Side-chain swaps in a nanobody against a cupin domain protein

The target is a Cupin type-1 domain-containing protein from leotiomyceta.

Target sequence: MSGLPEPIVYNIKPTKLVPNSPKPLLLYKNVFVRDGKVDATAVFDTFHANDWDVQWVTKYGRQQRSHYHAQTHEVMVVASGPGCIRWGVADLSDDWEKHTYGEAYEEGGLDLKVNVGDLFVIPAGVSHKSYDPAATHIEADCLTGAARGITLENARVAVSELPIRGFVMMGAYPRGFSWTWEEKADTTEEFEAVWSVRNPEFDPVVGSNGGTNKYWKNQQQGYKSTL

Starting nanobody, numbered sequentially along the chain: EVQLVESGGGLVQPGGSLRLSCAASGFTFSLFDSIGWVRRAPGKGEELVARIFTEFGVTYYADSVKGRFTISADISKNTAYLQMNSLRVEDTAVYYCARSPLHSDGRIGEIIWGQGTLVTVSS

Computed backbone of the complex, before any changes:
């Protein structure tokens, strides 16, 4: 048994509307938890050492539109919870009650309850929506940062001091990358471009000794011969 | 061995009420379950009429039943309920209970379906 954490592995196949990825979704549990809370300093320092940059902290509301990032991989850390994440499916309605709490979304996804310390390493293309059934507010609220990153001086300390309640996550990307917002795709050629996004050099948690370097290698074998 | 058992269906006049029950057997409902009622009328597809996210107590209702139906769960009795008021002829259907687990422990839980209970609304 190594001293390095091992992630739980989820294979999320493409649907009609979203590419997902031949690279598995990875879940690490409790790697940054101390005294029941996420150690934001440890998150920043470990991600920075592995060439991942924390770009936002978001408090989730009752709904979010299902989406994927076509040009980058992502890591999300649950700083406060519980909450829910639905993976791998597109929404099939504009009505948020129907697409989040009803049945107006594609079959074939993964619906997870998530807790403080859950950390997801997300391949480009894997669709997700994060939502808090217990929230009183409808929409997600970005507490700090954006696609441009966190611009506060001493952001590492400032994030560790945020008054965090409800369902809150920290999001990070490989250095030099940031998210875009895609909800659906029409063609398999769009899927192939997403699947071709290069692997990061380092896993955000374990660096070169596991994680993405173990599980994302040679990930074209589960789908079609043309990949 | 693992099943959901519905009861409480029957014949009722328009404007009447029924209470459906859904009891788990061979497993227990947990706070992490989403429990739903799905109906199928003759010649029609399936419709999710109500869902409850058990831990949160949050509910969803189809537009066709909102204000008339109420879903609830009693974890200590391992049972979920659908209170159906102001029933209409178009509510006539077989009603199925379904359980969808929410997990973050690496297991993908399967949806468990009941066998259904018939509700007939007729004068």
């Amino acid at each position: 048994m190594s001293g390095l954490p091992e992630p739980i592995v989820y294979n999320i196949k493409p649907t009609k509307l979203v590419p997902n990825s031949p690279k598995p979704l990875l879940l690490y549990k409790n790697v940054f938890v101390r005294d029941g809370k996420v150690d934001a300093t440890a998150v920043f320092d470990t991600f920075h050492a592995n060439d991942w940059d924390v770009q936002w902290v978001t408090k989730y509301g009752r709904q979010q539109r299902s989406h994927y990032h076509a040009q980058t991989h992502e890591v999300m850390v649950v700083a406060s919870g519980p909450g829910c994440i639905r993976w791998g499916v597109a929404d099939l309605s504009d009505d948020w009650e129907k697409h989040t709490y009803g049945e107006a979304y594609e079959e074939g996804g993964l619906d997870l309850k998530v807790n403080v310390g859950d950390l997801f390493v997300i391949p480009a293309g894997v669709s997700h929506k994060s939502y808090d059934p217990a929230a009183t507010h409808i929409e997600a609220d970005c507490l700090t940062g954006a696609a441009r990153g966190i611009t506060l001086e001493n952001a590492r300390v400032a994030v560790s001091e945020l008054p965090i309640r409800g369902f809150v996550m920290m999001g990070a990307y490989p250095r030099g990358f940031s998210w875009t917002w895609e909800e659906k795709a029409d063609t398999t050629e769009e899927f192939e471009a997403v699947w071709s996004v290069r692997n990061p050099e380092f896993d955000p948690v374990v660096g070169s000794n596991g994680g993405t370097n173990k599980y994302w290698k040679n990930q074209q074998q589960g789908y079609k011969s043309t990949l | 061995e693992v099943q959901l058992v519905e009861s409480g269906g029957g014949l009722v006049q328009p404007g009447g009420s029924l209470r459906l029950s859904c009891a788990a057997s061979g497993f227990t409902f947990s706070l992490f379950d989403s429990i739903g009622w799905v109906r199928r009328a003759p010649g029609k597809g399936e419709e999710l009429v109500a869902r409850i996210f058990t831990e949160f107590g949050v509910t969803y209702y189809a537009d066709s039943v909102k204000g008339r139906f109420t879903i609830s769960a009693d974890i200590s009795k391992n049972t979920a309920y659908l209170q159906m008021n102001s029933l209409r002829v178009e509510d006539t259907a077989v009603y199925y209970c379904a359980r969808s687990p929410l997990h973050s422990d690496g297991r993908i839980g399967e949806i468990i379906w009941g066998q259904g209970t018939l509700v007939t609304v007729s004068s």

All structures and binding effects here are predictions from evaluating computer-built interfaces, not measurements.

1. Problem: Are F32Y in CDR1 and D105R in CDR3 together expected to enhance or reduce affinity? Solution: They are expected to reduce it greatly. Beforehand, binder Phe32 rests against target Lys113, and binder Asp105 only grazes target Ile8 and Tyr10. The candidate cannot be placed reliably on the target, so contacts do not explain the loss, and neither swap can be singled out. The starting design remains the running best.

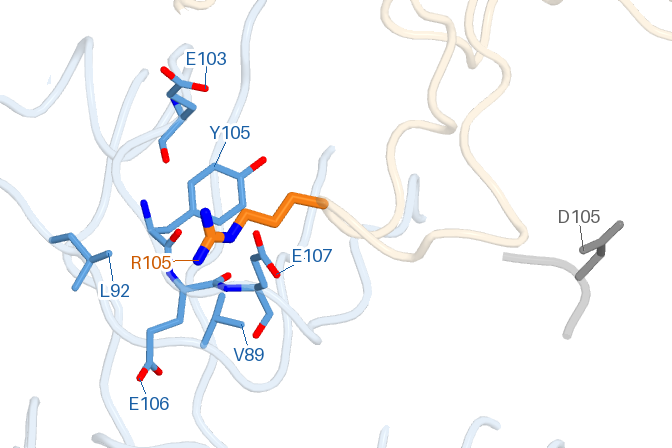
D105R, overlaid on the earlier pose near target Glu103, Tyr105, Glu106 and Glu107, with the old side chain gray, the new one orange and target residues blue. Only one of the repeated predictions is pictured each time, with dashes for its possible hydrogen bonds; the discussion ignores those that don't recur across predictions.

2. Problem: Which way does predicted binding move with H103P and I108P, both in CDR3? Solution: Upward. Binder Pro103 brushes target Leu112 and Lys113 much as histidine did, while binder Pro108 gives up isoleucine's contact with target Leu110. Elsewhere, binder Phe32 settles against target Pro82, Gly83 and Cys84, and binder Arg51 escapes the like charge of target Arg86, although a hydrogen bond to target Glu103 and a salt bridge to target Lys113 disappear. Proline restricts the backbone, so the pair may favor a loop shape that seats better. Both swaps enter the running best.

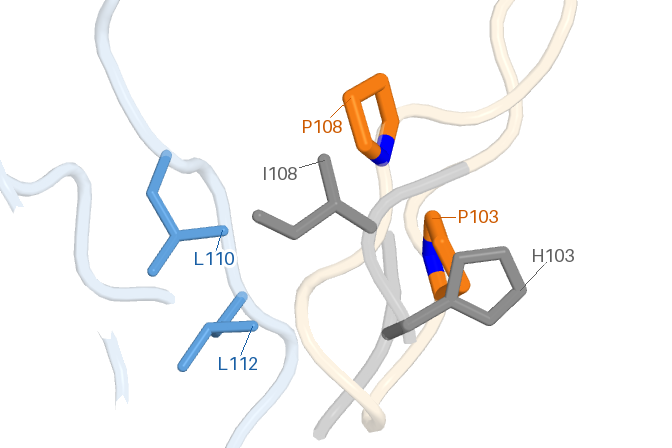
H103P and I108P, with target Leu110 and Leu112.

3. Problem: Does G106W in CDR3 improve predicted binding? Solution: No, it makes it far worse. Binder Gly106 lies lightly against target strand residues Tyr10 and Leu112 and nearby Leu110. With tryptophan, no dependable binding arrangement emerges. The large ring may lack room, or the loop may need glycine's backbone freedom. The swap is dropped.

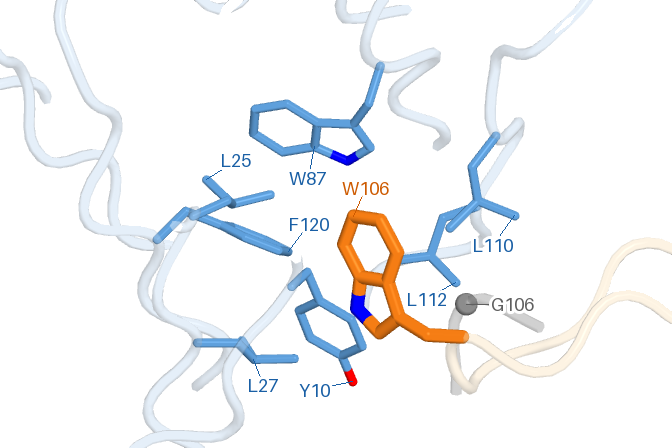
G106W among target Tyr10, Leu27, Leu110 and Leu112.

4. Problem: Should we expect L102E and D105Y in CDR3 to boost binding? Solution: No, expect a steep decline. Binder Leu102 nestles against target Cys84, Asp111, Leu112 and Lys113, while binder Asp105 has no consistent partner. The candidate's placement is uncertain. Glutamate beside target Asp111 could be repelled, but the tyrosine may also contribute. Neither swap is kept.

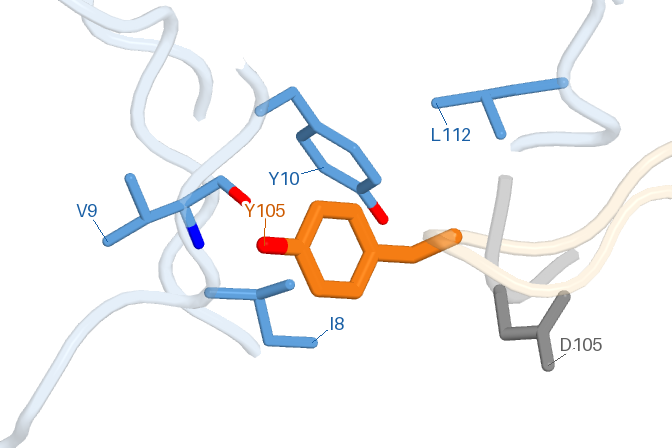
D105Y, overlaid on the earlier pose near target Ile8, Val9, Tyr10 and Leu112.

5. Problem: Are R51Y in CDR2 and L102M in CDR3 expected to raise or lower affinity? Solution: They are expected to lower it sharply. In the running best, binder Arg51 hydrogen-bonds to the backbone of target Tyr101 and Gly102, and binder Leu102 fits against target Cys84 and the Asp111 to Lys113 strand. The candidate yields no trustworthy complex. Tyrosine may fail to reproduce arginine's bonds, though this pair alone cannot assign the blame. The running best stands.

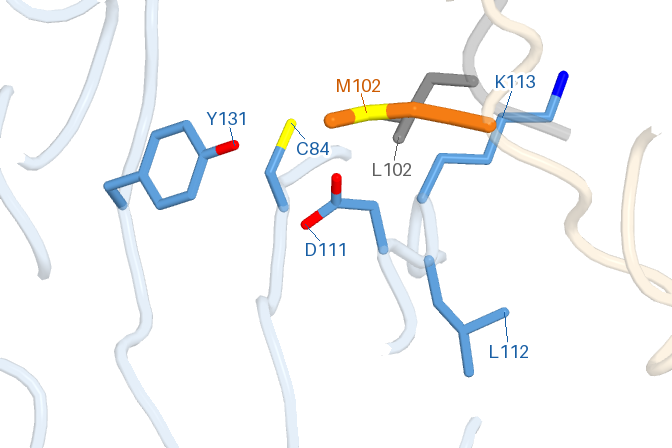
L102M beside target Cys84, Asp111, Leu112 and Lys113.

6. Problem: In which direction does modelled binding move with V58E in CDR2? Solution: Far downward. Binder Val58 sits against target Tyr101 and Pro133. Glutamate keeps those contacts and adds a salt bridge to target Arg62, while the binder's CDR3 gains hydrogen bonds and its Phe32 leaves target Gly83. These contacts do not explain so large a drop. Perhaps shielding a carboxylate from water on this nonpolar patch costs more than the bridge repays. Valine stays.

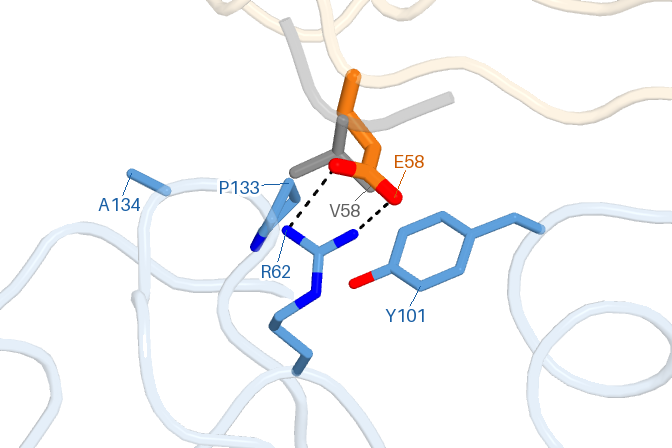
V58E with target Arg62, Tyr101, Pro133 and Ala134.

7. Problem: Is F56R in CDR2 predicted to improve binding? Solution: No, it is predicted to weaken it severely. Binder Phe56 leans on Ala134 in a target loop, whereas the arginine candidate finds no reliable position. A flexible, charged chain is probably a poor substitute for a flat ring on this surface. The swap is set aside.

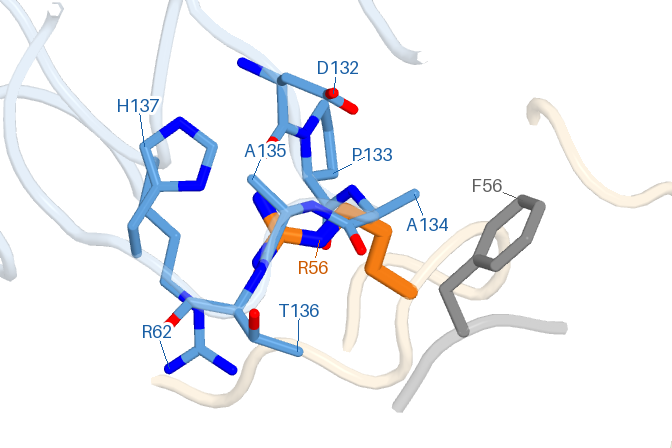
F56R, overlaid on the earlier pose near target Arg62, Asp132, Pro133 and Ala134.

8. Problem: Should we expect stronger binding from R51F with L102Y? Solution: No, expect a large decline. Phenylalanine's side chain cannot make the hydrogen bonds from binder Arg51 to target Tyr101 and Gly102, and tyrosine may crowd the space binder Leu102 fills beside target Cys84 and Asp111. With no convincing model of the complex, either or both could be responsible. Neither is carried forward.

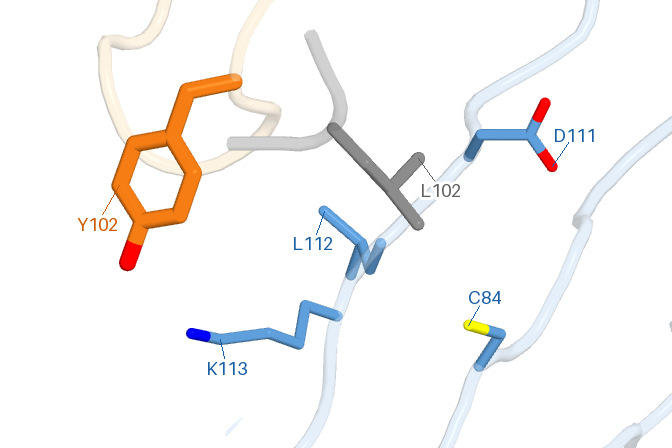
L102Y, overlaid on the earlier pose beside target Cys84, Asp111, Leu112 and Lys113.

9. Problem: Is L102M alone expected to enhance or reduce affinity? Solution: It is expected to do neither. Methionine retains leucine's packing against target Cys84 and Asp111 but not Leu112 and Lys113, while binder Ser104 gains a backbone hydrogen bond to target Lys29. Another nonaromatic, hydrophobic chain seems acceptable here, which points to R51Y as the damaging swap in candidate 5, at least alongside methionine. The running best keeps leucine.

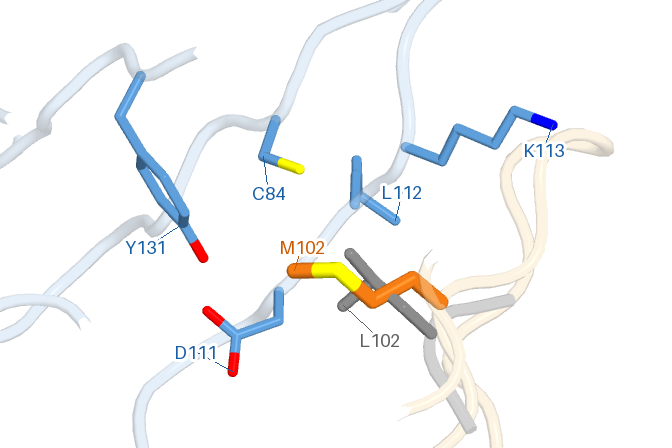
L102M with target Cys84, Asp111, Leu112, Lys113 and Tyr131.

10. Problem: Where does predicted binding go with R107S in CDR3? Solution: Upward. Binder Arg107 has no lasting target contact, and serine only skims target Leu112. The gains lie elsewhere: binder Leu48 and Ser104 form backbone hydrogen bonds to target Glu103 and Lys29, respectively, and binder Phe56 reaches target Pro133. Removing a long, charged chain may let the surrounding interface settle. R107S joins the running best.

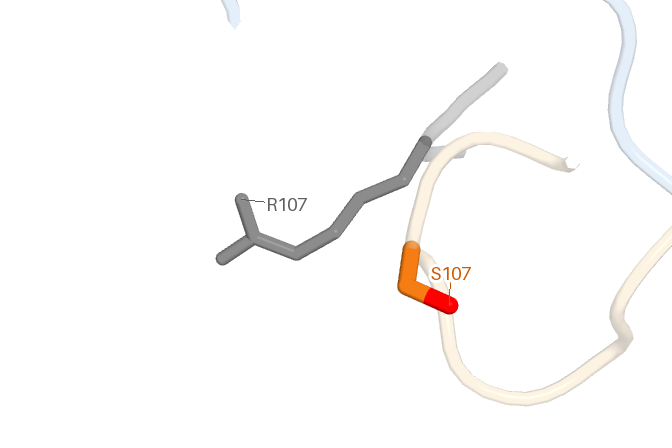
R107S, with no target residue near enough to be drawn.

11. Problem: Does F53D in CDR2 improve computed binding? Solution: No, it makes it much worse. Binder Phe53 covers target Tyr101 and Pro133, whereas aspartate loses the tyrosine and scarcely reaches the proline. The likely cost is lost hydrophobic contact, compounded by a charge beside a nonpolar surface. Phenylalanine stays.

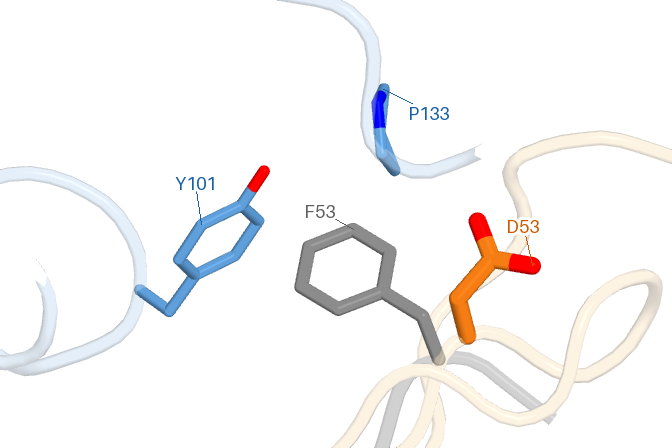
F53D beside target Tyr101 and Pro133.

12. Problem: Should we expect V58D to boost binding? Solution: No, expect a heavy loss. Binder Val58 presses against target Tyr101 in the running best, but the aspartate candidate has no well-defined bound position. Both acids fare poorly here, suggesting that the trouble is negative charge more than chain length. The running best is unchanged.

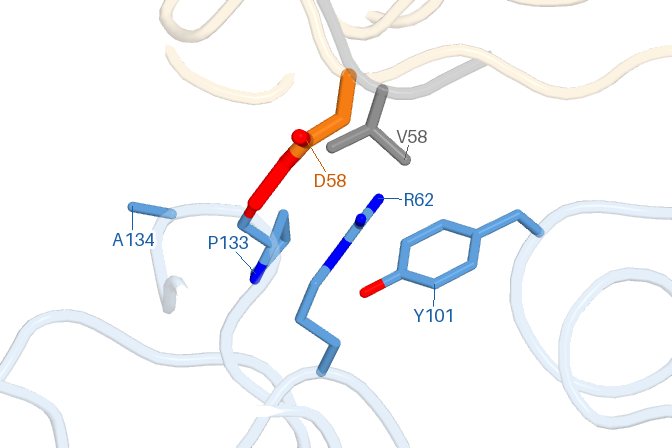
V58D with target Arg62, Tyr101, Pro133 and Ala134.

13. Problem: Are R51N and G106L expected to strengthen or weaken affinity? Solution: They are expected to weaken it greatly. Binder Arg51 bonds to the backbone of target Tyr101 and Gly102, and binder Gly106 now makes a backbone hydrogen bond to target Tyr10. The candidate's geometry is too uncertain to interpret. Asparagine may be too short, and leucine, like tryptophan, too bulky, but their effects cannot be separated. Both are dropped.

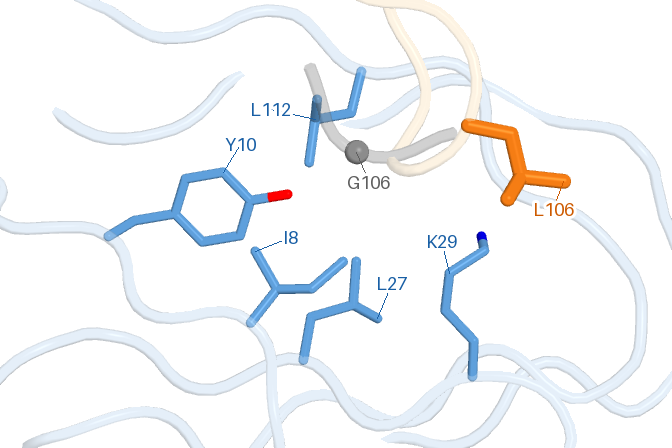
G106L, overlaid on the earlier pose near target Ile8, Tyr10, Leu27 and Lys29.

14. Problem: Which way does modelled binding move with F56Y? Solution: Upward. Binder Tyr56 preserves the ring's contacts with target Pro133 and Ala134 and extends to target Cys84. Binder Glu55 also regains its salt bridge to target Lys113. These gains apparently outweigh binder Phe32 leaving target Pro82, binder Phe53 leaving target Pro133, and binder Arg51 nearing target Arg86 again. Set beside the arginine result, this suggests the site suits an aromatic ring. F56Y enters the running best.

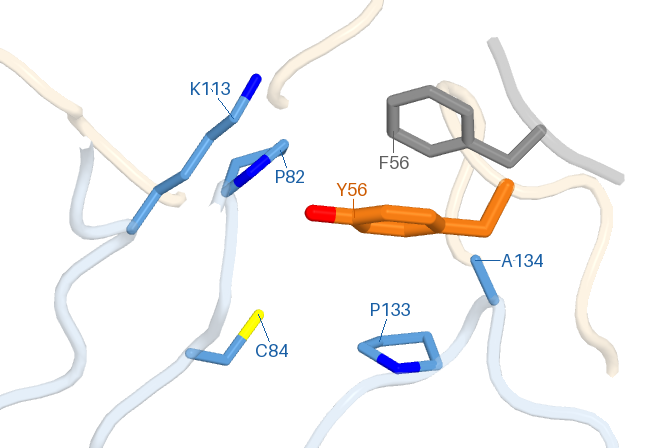
F56Y near target Cys84, Lys113, Pro133 and Ala134, with the old binder overlaid on the new pose.

15. Problem: Does F32D improve predicted binding? Solution: No, it is roughly neutral. Binder Phe32 lies against target Lys113, and aspartate forms a salt bridge with it instead, while binder Tyr56 loses touch with target Cys84. Lysine offers both a hydrocarbon stem and a charged tip, so one kind of contact plausibly substitutes for the other. The running best retains phenylalanine.

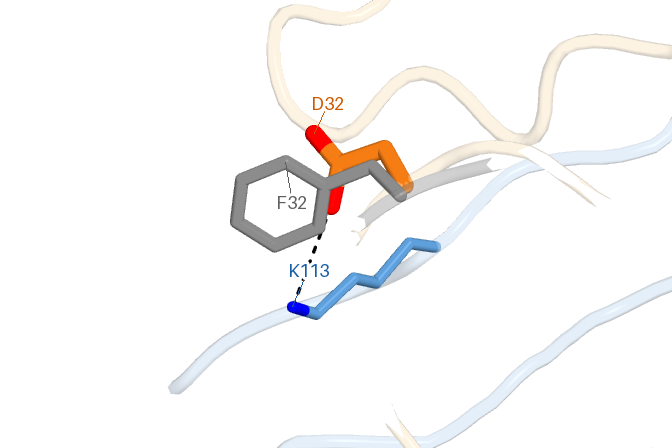
F32D beside target Lys113.

16. Problem: Should we expect P103I to boost binding? Solution: No, expect a sharp fall. Binder Pro103 now shares a backbone-to-backbone hydrogen bond with target Lys113, whereas isoleucine merely brushes that strand. The losses spread: binder Arg51 gives up its bond to target Tyr101, binder Tyr56 its contact with target Cys84, and binder Lys66 its salt bridge with target Glu97. Proline's rigidity may help align the wider interface, and it stays.

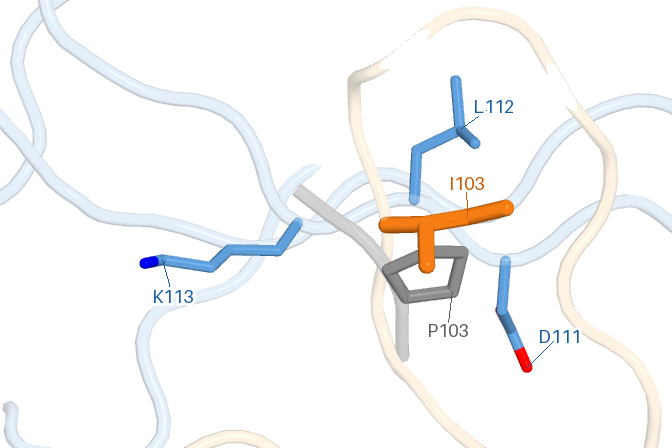
P103I with target Asp111, Leu112 and Lys113.

17. Problem: Is P103N expected to enhance or reduce affinity? Solution: It is expected to reduce it greatly. The candidate gives no reliable complex, so the fate of the backbone bond between binder Pro103 and target Lys113 is unknown. With polar and hydrophobic replacements both faring badly, backbone shape probably matters more here than polarity. The swap is not kept.

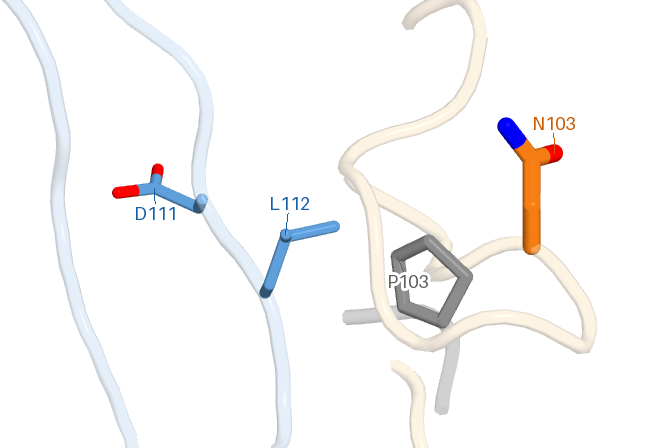
P103N, overlaid on the earlier pose beside target Asp111 and Leu112.

The best design in the series carries F56Y, H103P, R107S and I108P. Its interface is modelled with confidence, and it is predicted to bind far better than the starting nanobody.

Final sequence: EVQLVESGGGLVQPGGSLRLSCAASGFTFSLFDSIGWVRRAPGKGEELVARIFTEYGVTYYADSVKGRFTISADISKNTAYLQMNSLRVEDTAVYYCARSPLPSDGSPGEIIWGQGTLVTVSS

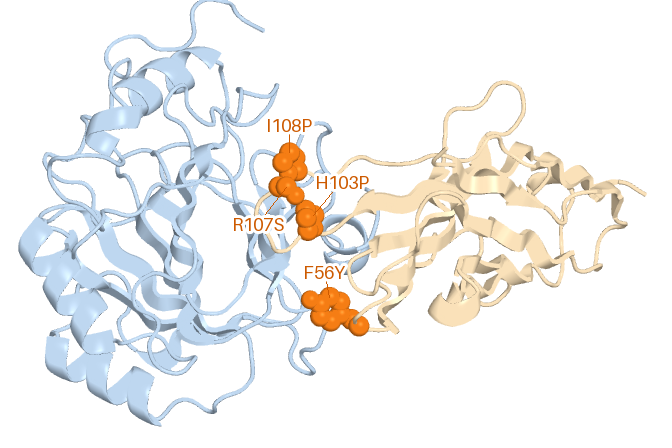
The whole final complex, with the target pale blue, the binder pale orange and the side chains changed by F56Y, H103P, R107S and I108P as orange spheres.

The predictions favor a binder that covers target Tyr101, Pro133 and Ala134 with uncharged, largely hydrophobic CDR2 side chains: Phe53, Val58 and a ring at 56, preferably tyrosine. They also favor keeping binder Arg51, which bonds to the backbone of target Tyr101 and Gly102. The binder's framework adds untested support, with Leu48 and Tyr60 packing nearby and Asp63 and Lys66 pairing with target Lys98 and Glu97, respectively.

Along the target's Asp111 to Lys113 strand, the predictions favor a CDR3 with leucine or methionine at 102, proline at 103, glycine at 106 and serine over arginine at 107. Binder Ser104 and Gly106 supply backbone hydrogen bonds to target Lys29 and Tyr10, while the separate value of binder Pro108 is unknown. Target Lys113 pairs with binder Glu55 and accepts either phenylalanine or aspartate at binder position 32.

On the binder, the predictions argue against acids at 53 or 58, arginine at 56, bulk at 106 and replacing Pro103. A new salt bridge alone is no assurance of better predicted binding.